# Nanobody mutations at the surface of a Gemmata RNA methyltransferase

The target is an RNA methyltransferase from Gemmata: MPGPRKTSAKATTDPQLVERVRVVLNGTRSVVEKKLFGGIAWLLNGNVCVGVWQRWLIARLGGDDVAALRDPNVRPFDITGKPMRGWVKVEPAGCATDDELRDWVQQCVAFVRTLPVK

The starting binder is a nanobody: QVQLQESGGGLVQAGGSLRLSCAASGTNFRIFAMGWYRQAPGKERELVASIIILFGINYADSVKGRFTISRDNAKNTVYLQMNSLKPEDTAVYYCAVLTTDPDDDDTIKTYWGQGTQVTVSS

The two are predicted to dock like this:
């Protein structure tokens, strides 16, 4: 239900997941880490690519979002009450291994590299 | 606390335009997202358009191409330009602002405006 159900919510970001993303992105050029409201975003060439917010990996997949949502560990990115097309949230169980996390992050990097440099 | 001042509603003929504005004021807040929701009689409130800072803009499918959300960062104000209005757009429009406290970035609070009536006559 959009709107008033979330009049106040705790947004503590998982610091272990943040560090794991840093490791995966170590060697990817033109990445800037930016503190977000209760979380962290990584921007590639000025475009938000991937983030960590609360317990979730926030993944920018572009048109692959629909396919990703078939995974039971993947949720719509819908903080304002409507899913944002091109974005998903990945539950901790969906990126529990380093290989799983790398696969998600690499998909995000591949998509964002198709976008204009900002 | 955050106060929201909405304006711009009214009565307009189908095909016409209106511009809504919503200014956020107060102390100790940082804006995370801003948006417009609407509620027609007998229906649930639905998202019309939103801006999530750094992530982008989202629109309801029924308004894409006709409505444009924009933000003036200096004034903490969000606008909704509504063009090609239809009778089906008739609703009370509510501004919503999602904030964090600069001293407690882990808690997100949502503030709602009082609502402004938009009526589109055929």
């Amino acid at each position: 239900m959009p709107g008033p159900r979330k009049t106040s919510a705790k947004a503590t970001t998982d610091p272990q997941l943040v560090e794991r993303v840093r490791v995966v992105l170590n060697g990817t050029r033109s990445v800037v880490e930016k503190k977000l409201f209760g979380g962290i975003a990584w921007l590639l060439n000025g475009n938000v690519c991937v983030g960590v917010w609360q317990r979730w990996l926030i993944a920018r997949l572009g048109g692959d979002d629909v396919a990703a949502l078939r995974d039971p560990n993947v949720r719509p990115f819908d903080i304002t009450g409507k899913p944002m097309r091109g974005w998903v949230k990945v539950e901790p169980a969906g990126c529990a291994t380093d290989d799983e996390l790398r696969d998600w992050v690499q998909q995000c990097v591949a998509f964002v590299r198709t976008l204009p440099v900002k | 606390q955050v106060q929201l001042q909405e304006s711009g509603g009214g009565l307009v003929q189908a095909g016409g335009s209106l511009r809504l504005s919503c200014a956020a004021s107060g102390t100790n807040f940082r804006i995370f997202a801003m948006g417009w929701y609407r509620q027609a009689p007998g229906k649930e409130r639905e998202l019309v358009a939103s801006i999530i800072i750094l992530f982008g803009i989202n629109y309801a499918d029924s308004v894409k191409g006709r409505f444009t959300i924009s933000r003036d960062n200096a004034k903490n104000t969000v606008y909704l330009q509504m063009n090609s209005l239809k009778p089906e757009d008739t609703a009370v429009y509510y501004c919503a602002v999602l904030t964090t406290d600069p001293d407690d970035d882990d808690t997100i609070k949502t503030y709602w405006g009082q609502g402004t009536q938009v009526t589109v006559s055929s």

The site combines target strands, which carry L36, V48, W53 and W87, with loops carrying F37, F77, I79, T80, K82 and M84. This largely hydrophobic surface is joined by an N-terminal stretch around K10 and A11.

All structures and changes in binding here come from computation, not measurement. Residues are numbered sequentially along each chain, without an antibody numbering scheme. Each mutant is compared with its parent, the best design so far.

## L to S at position 98

In terms of predicted binding, L to S at position 98 is a large step backward. In the parent, this CDR3 leucine only grazes target I79, yet with serine the binder has no reliable pose. So light a contact hardly explains the loss, though hydrophobic bulk may matter here.

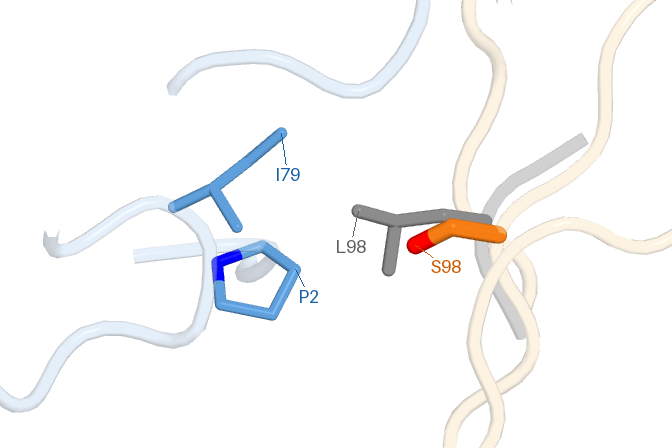
L to S at position 98 near target P2 and I79, with the old side chain gray, the new one orange and target residues blue. Dashes in these pictures mark polar contacts in a single prediction; the text counts only contacts that most of the models share.

## R to E at position 30

As far as binding goes, R to E at position 30 is predicted to be neutral. The CDR1 arginine rests against target F37, which glutamate only brushes. Binder I53 also loses its packing on that ring, while binder D105 gains a salt bridge to target K35. These changes may offset each other, and the parent stays.

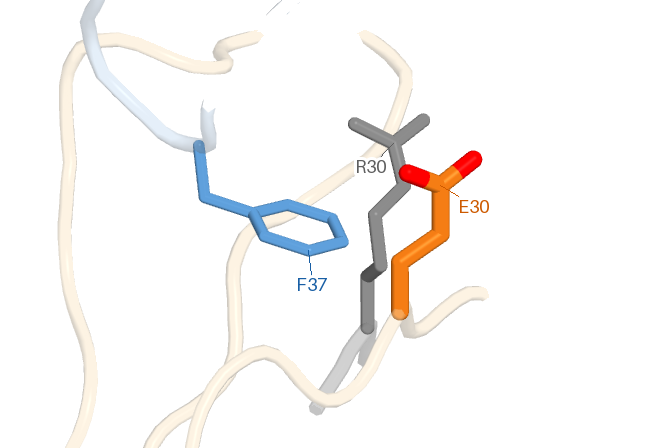
R to E at position 30, beside target F37.

## D to L at position 106

The mutant with D to L at position 106 is expected to lose affinity. The CDR3 aspartate lies against target K10, A11 and T12, with a backbone hydrogen bond to A11. Leucine contacts target A11 and G38 but lacks that bond, suggesting that the loop sits differently.

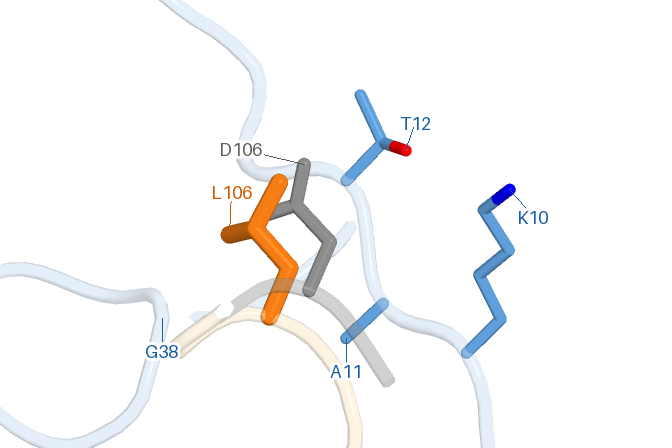
D to L at position 106, with target K10, A11, T12 and G38.

## F to K at position 55

F to K at position 55 is a step backward in modelled binding. The CDR2 phenylalanine packs against target L36, F77 and W87, whereas the lysine mutant cannot be placed with confidence. Burying a charge among these nonpolar side chains is probably costly.

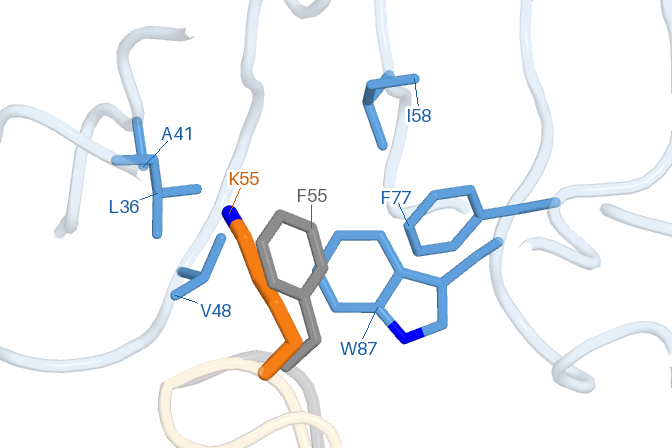
F to K at position 55, laid onto the parent's pose, with target L36, A41, V48, I58, F77 and W87.

## T to S at position 107

For binding the target, T to S at position 107 is computed to be strongly detrimental. This CDR3 threonine only skims target S8 through A11, but removing its methyl group leaves the pose uncertain. The contacts do not explain why.

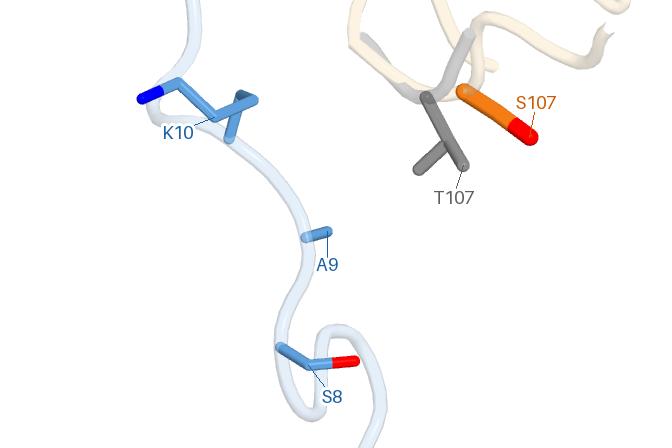
T to S at position 107, with target S8, A9 and K10.

## L to F at position 98

The mutant with L to F at position 98 is predicted to gain affinity. Where leucine scarcely reaches target I79, phenylalanine packs against target T80, although binder I53 loses its packing on target F37. The larger ring plausibly fills space that leucine, and serine still more, leaves empty. This mutant becomes the parent.

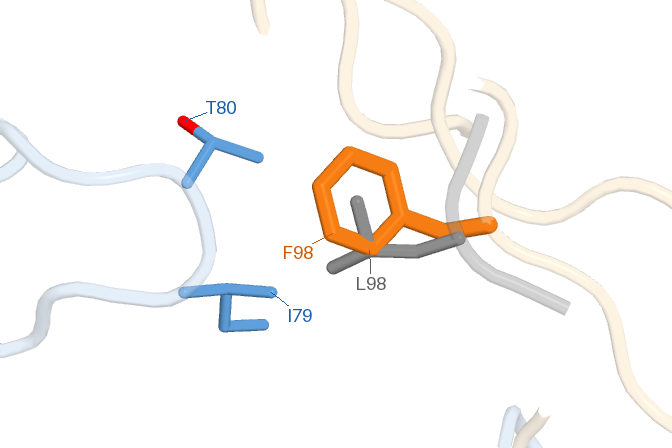
L to F at position 98, with target I79 and T80.

## F to I at position 55

In terms of predicted binding, F to I at position 55 improves on the parent. In the current parent, the ring contacts target F37, V48, F77, M84 and W87. Isoleucine retains only W87, while binder N58 gains packing on target M84. The shorter side chain may let CDR2 settle better while remaining nonpolar, unlike lysine. The mutation is carried forward.

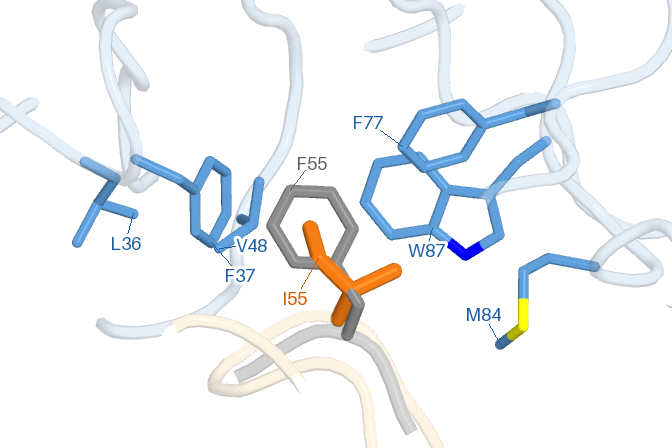
F to I at position 55, with target L36, F37, V48, F77, M84 and W87.

## D to S at position 104

As far as binding goes, D to S at position 104 is predicted to be detrimental. The CDR3 aspartate forms a salt bridge with target K10, whereas uncharged serine finds no steady partner. Binder D106 also stops packing against target A11, so the charge pair may help hold the two loops together.

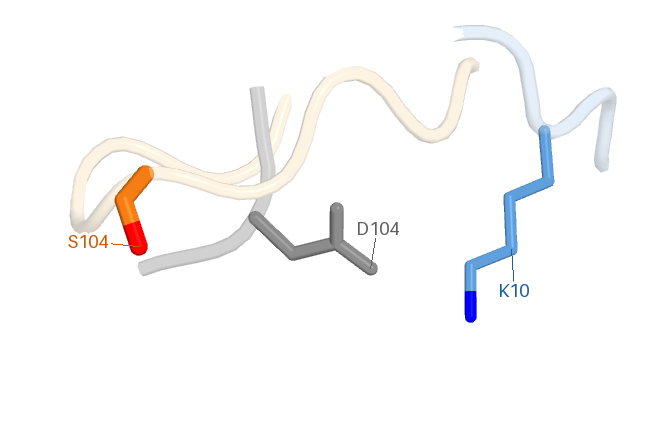
D to S at position 104, beside target K10.

## L to F at position 54

The mutant with L to F at position 54 is expected to lose much of its affinity. Either side chain at this CDR2 position contacts target L36, but the pose shifts. Binder T100 loses its packing on target F37, and binder D106 loses both packing and its backbone hydrogen bond with target A11. The ring seems to fit only by displacing the binder, at a cost to CDR3.

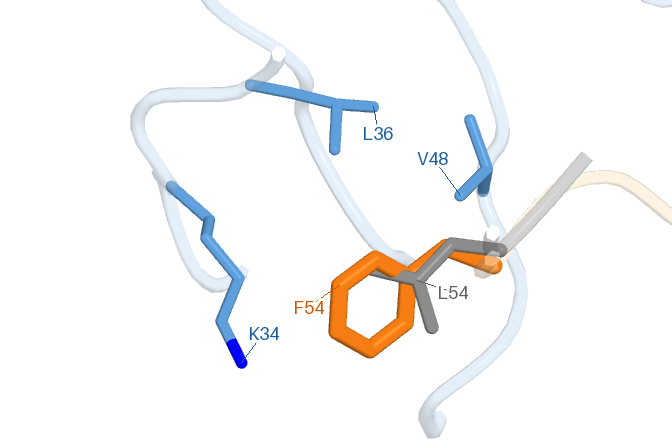
L to F at position 54, with target K34, L36 and V48.

## I to V at position 53

I to V at position 53 is neither a gain nor a loss in computed binding. The CDR2 isoleucine just grazes target F37, and valine packs against it. Binder D105 gains a backbone hydrogen bond to target G38 but loses its salt bridge to target K35, and binder D106 loses packing on target T12. The trade appears even, and isoleucine stays.

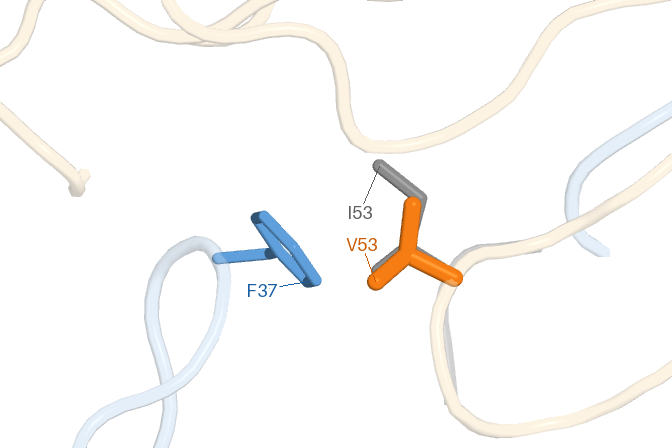
I to V at position 53, beside target F37.

## Y to W at position 59

For binding the target, Y to W at position 59 is modelled as neutral. The CDR2 tyrosine lightly touches target K82, and tryptophan hydrogen-bonds to it through the backbone. Binder D105 also gains a backbone bond to target G38. Neither bond uses the new ring, which may be why it adds little. The parent is unchanged.

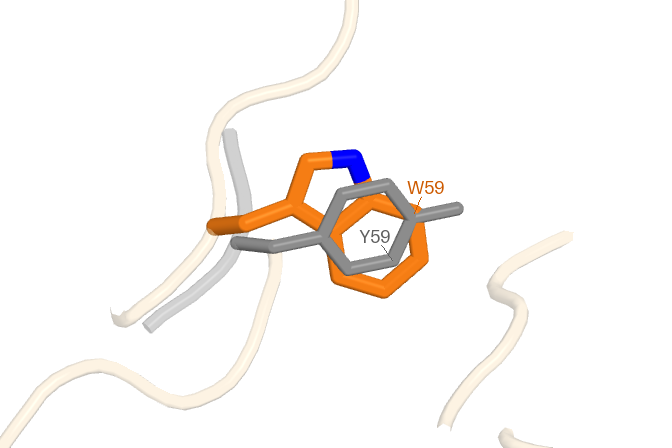
Y to W at position 59, with no target residue close enough to draw.

## G to I at position 56

The mutant with G to I at position 56 is predicted to lose affinity sharply. The CDR2 glycine makes only glancing contact with target M84, and with isoleucine no dependable pose emerges. There may be no room for a branched side chain, or the loop may need backbone angles that favor glycine.

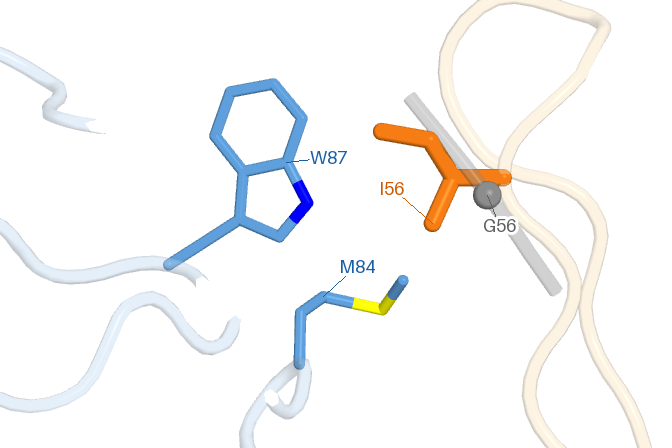
G to I at position 56, laid onto the parent's pose, with target M84 and W87.

## I to A at position 52

In terms of modelled binding, I to A at position 52 is a major setback. This CDR2 isoleucine sits against target I79, T80 and M84, while the alanine mutant has no convincing placement. A lone methyl group probably cannot cover that surface.

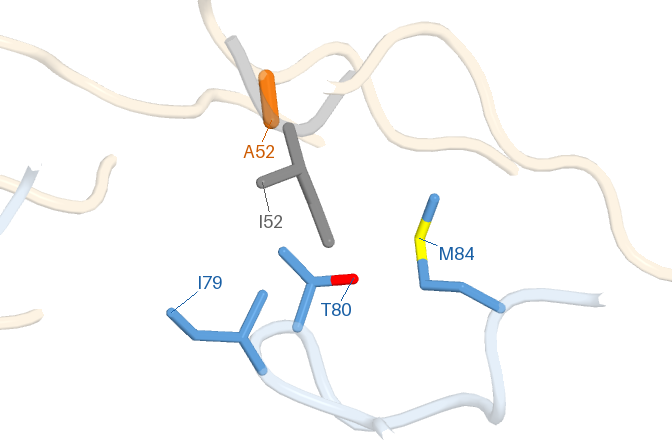
I to A at position 52, with target I79, T80 and M84.

## F to S at position 98

As far as binding goes, F to S at position 98 is predicted to be severely detrimental. Removing the ring that rests on target T80 leaves the complex poorly defined. Serine fares badly here in two different parents, which supports a need for nonpolar bulk.

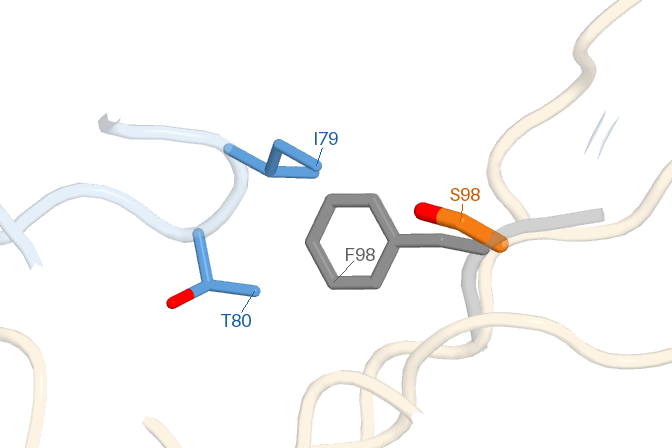
F to S at position 98, laid onto the parent's pose, with target I79 and T80.

## F to I at position 32

The mutant with F to I at position 32 is expected to gain affinity. This CDR1 residue keeps its contacts with target F37 and I79 and adds target W53 as the pose shifts. Binder I52, L54 and I55 gain packing on target F37, V48 and L36, respectively. In exchange, binder I52 and T100 lose packing on target T80 and F37, respectively, and binder D105 loses its salt bridge to target K35. The smaller side chain may seat CDR2 more snugly on the hydrophobic surface. This mutant becomes the parent.

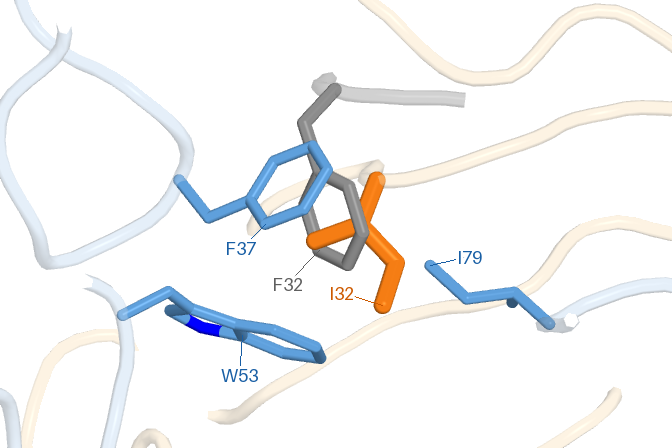
F to I at position 32, with target F37, W53 and I79.

## L to G at position 54

L to G at position 54 is a large step backward in predicted binding. Leucine packs against target K34, L36 and V48, whereas glycine hardly reaches the latter two, and the pose moves. Since phenylalanine also fares poorly, the position appears to need an intermediate size.

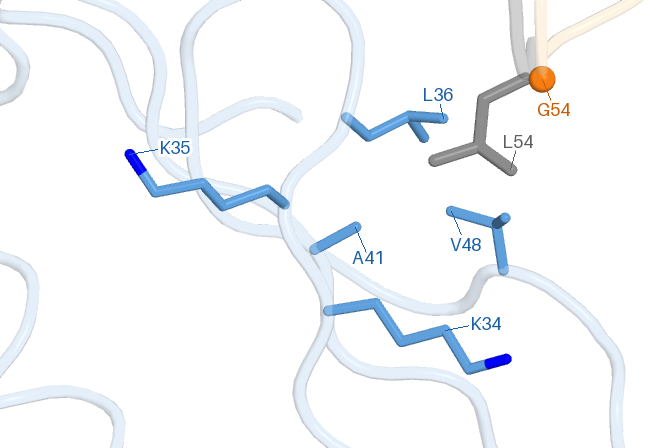
L to G at position 54, with target K34, K35, L36, A41 and V48.

## I to T at position 52

For binding the target, I to T at position 52 is computed to be strongly detrimental. Isoleucine now contacts target F37, F77, I79 and M84, of which threonine keeps only F37. Binder R30, I32 and I55 also lose packing on target F37, I79 and L36, respectively. Threonine is branched like isoleucine but smaller and polar, so, like alanine, it probably offers too little hydrophobic surface.

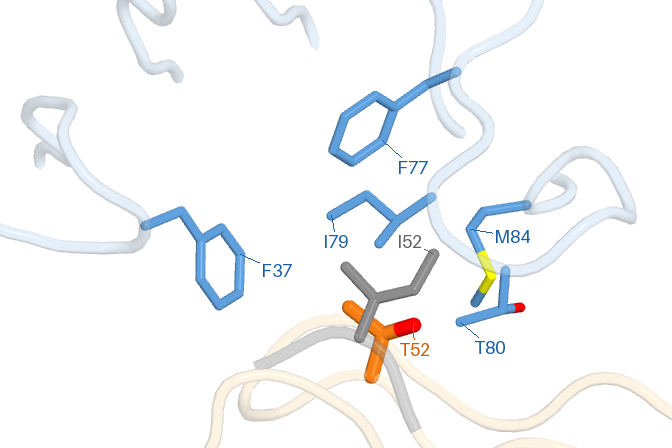
I to T at position 52, with target F37, F77, I79, T80 and M84.

## What this target wants from a binder

The best design overall is: QVQLQESGGGLVQAGGSLRLSCAASGTNFRIIAMGWYRQAPGKERELVASIIILIGINYADSVKGRFTISRDNAKNTVYLQMNSLKPEDTAVYYCAVFTTDPDDDDTIKTYWGQGTQVTVSS

It combines F to I at position 32, F to I at position 55 and L to F at position 98. It is predicted to bind far better than the start, with a confidently modelled interface.

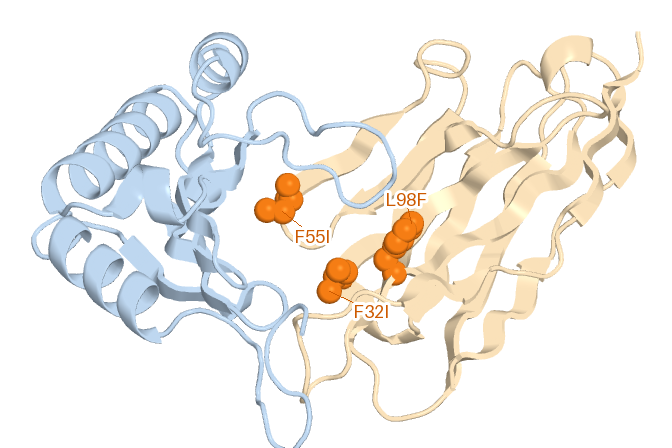
The final complex, with the target pale blue, the binder pale orange and side chains that differ from the start as orange spheres.

The predictions favor a hydrophobic core of well-sized side chains. Binder I32 and I52 share target F37 and I79, binder L54 and I55 cover the strand surface around target L36, V48 and W87, and binder F98 rests on target I79 and T80. Among the residues tried, medium aliphatic side chains do best at binder positions 32, 52, 54 and 55, and an aromatic ring at 98.

Polar contacts surround this core. Binder Y37, S50, N58 and D61 engage the target loop from T80 to P83, though no mutant tests them. The predictions also favor keeping binder G56, D104, D106 and T107, while the substitutions tried at 30, 53 and 59 make little difference. They disfavor lysine at 55, small or polar residues at 52 and 98, a bulky residue at 56, and either phenylalanine or glycine at 54.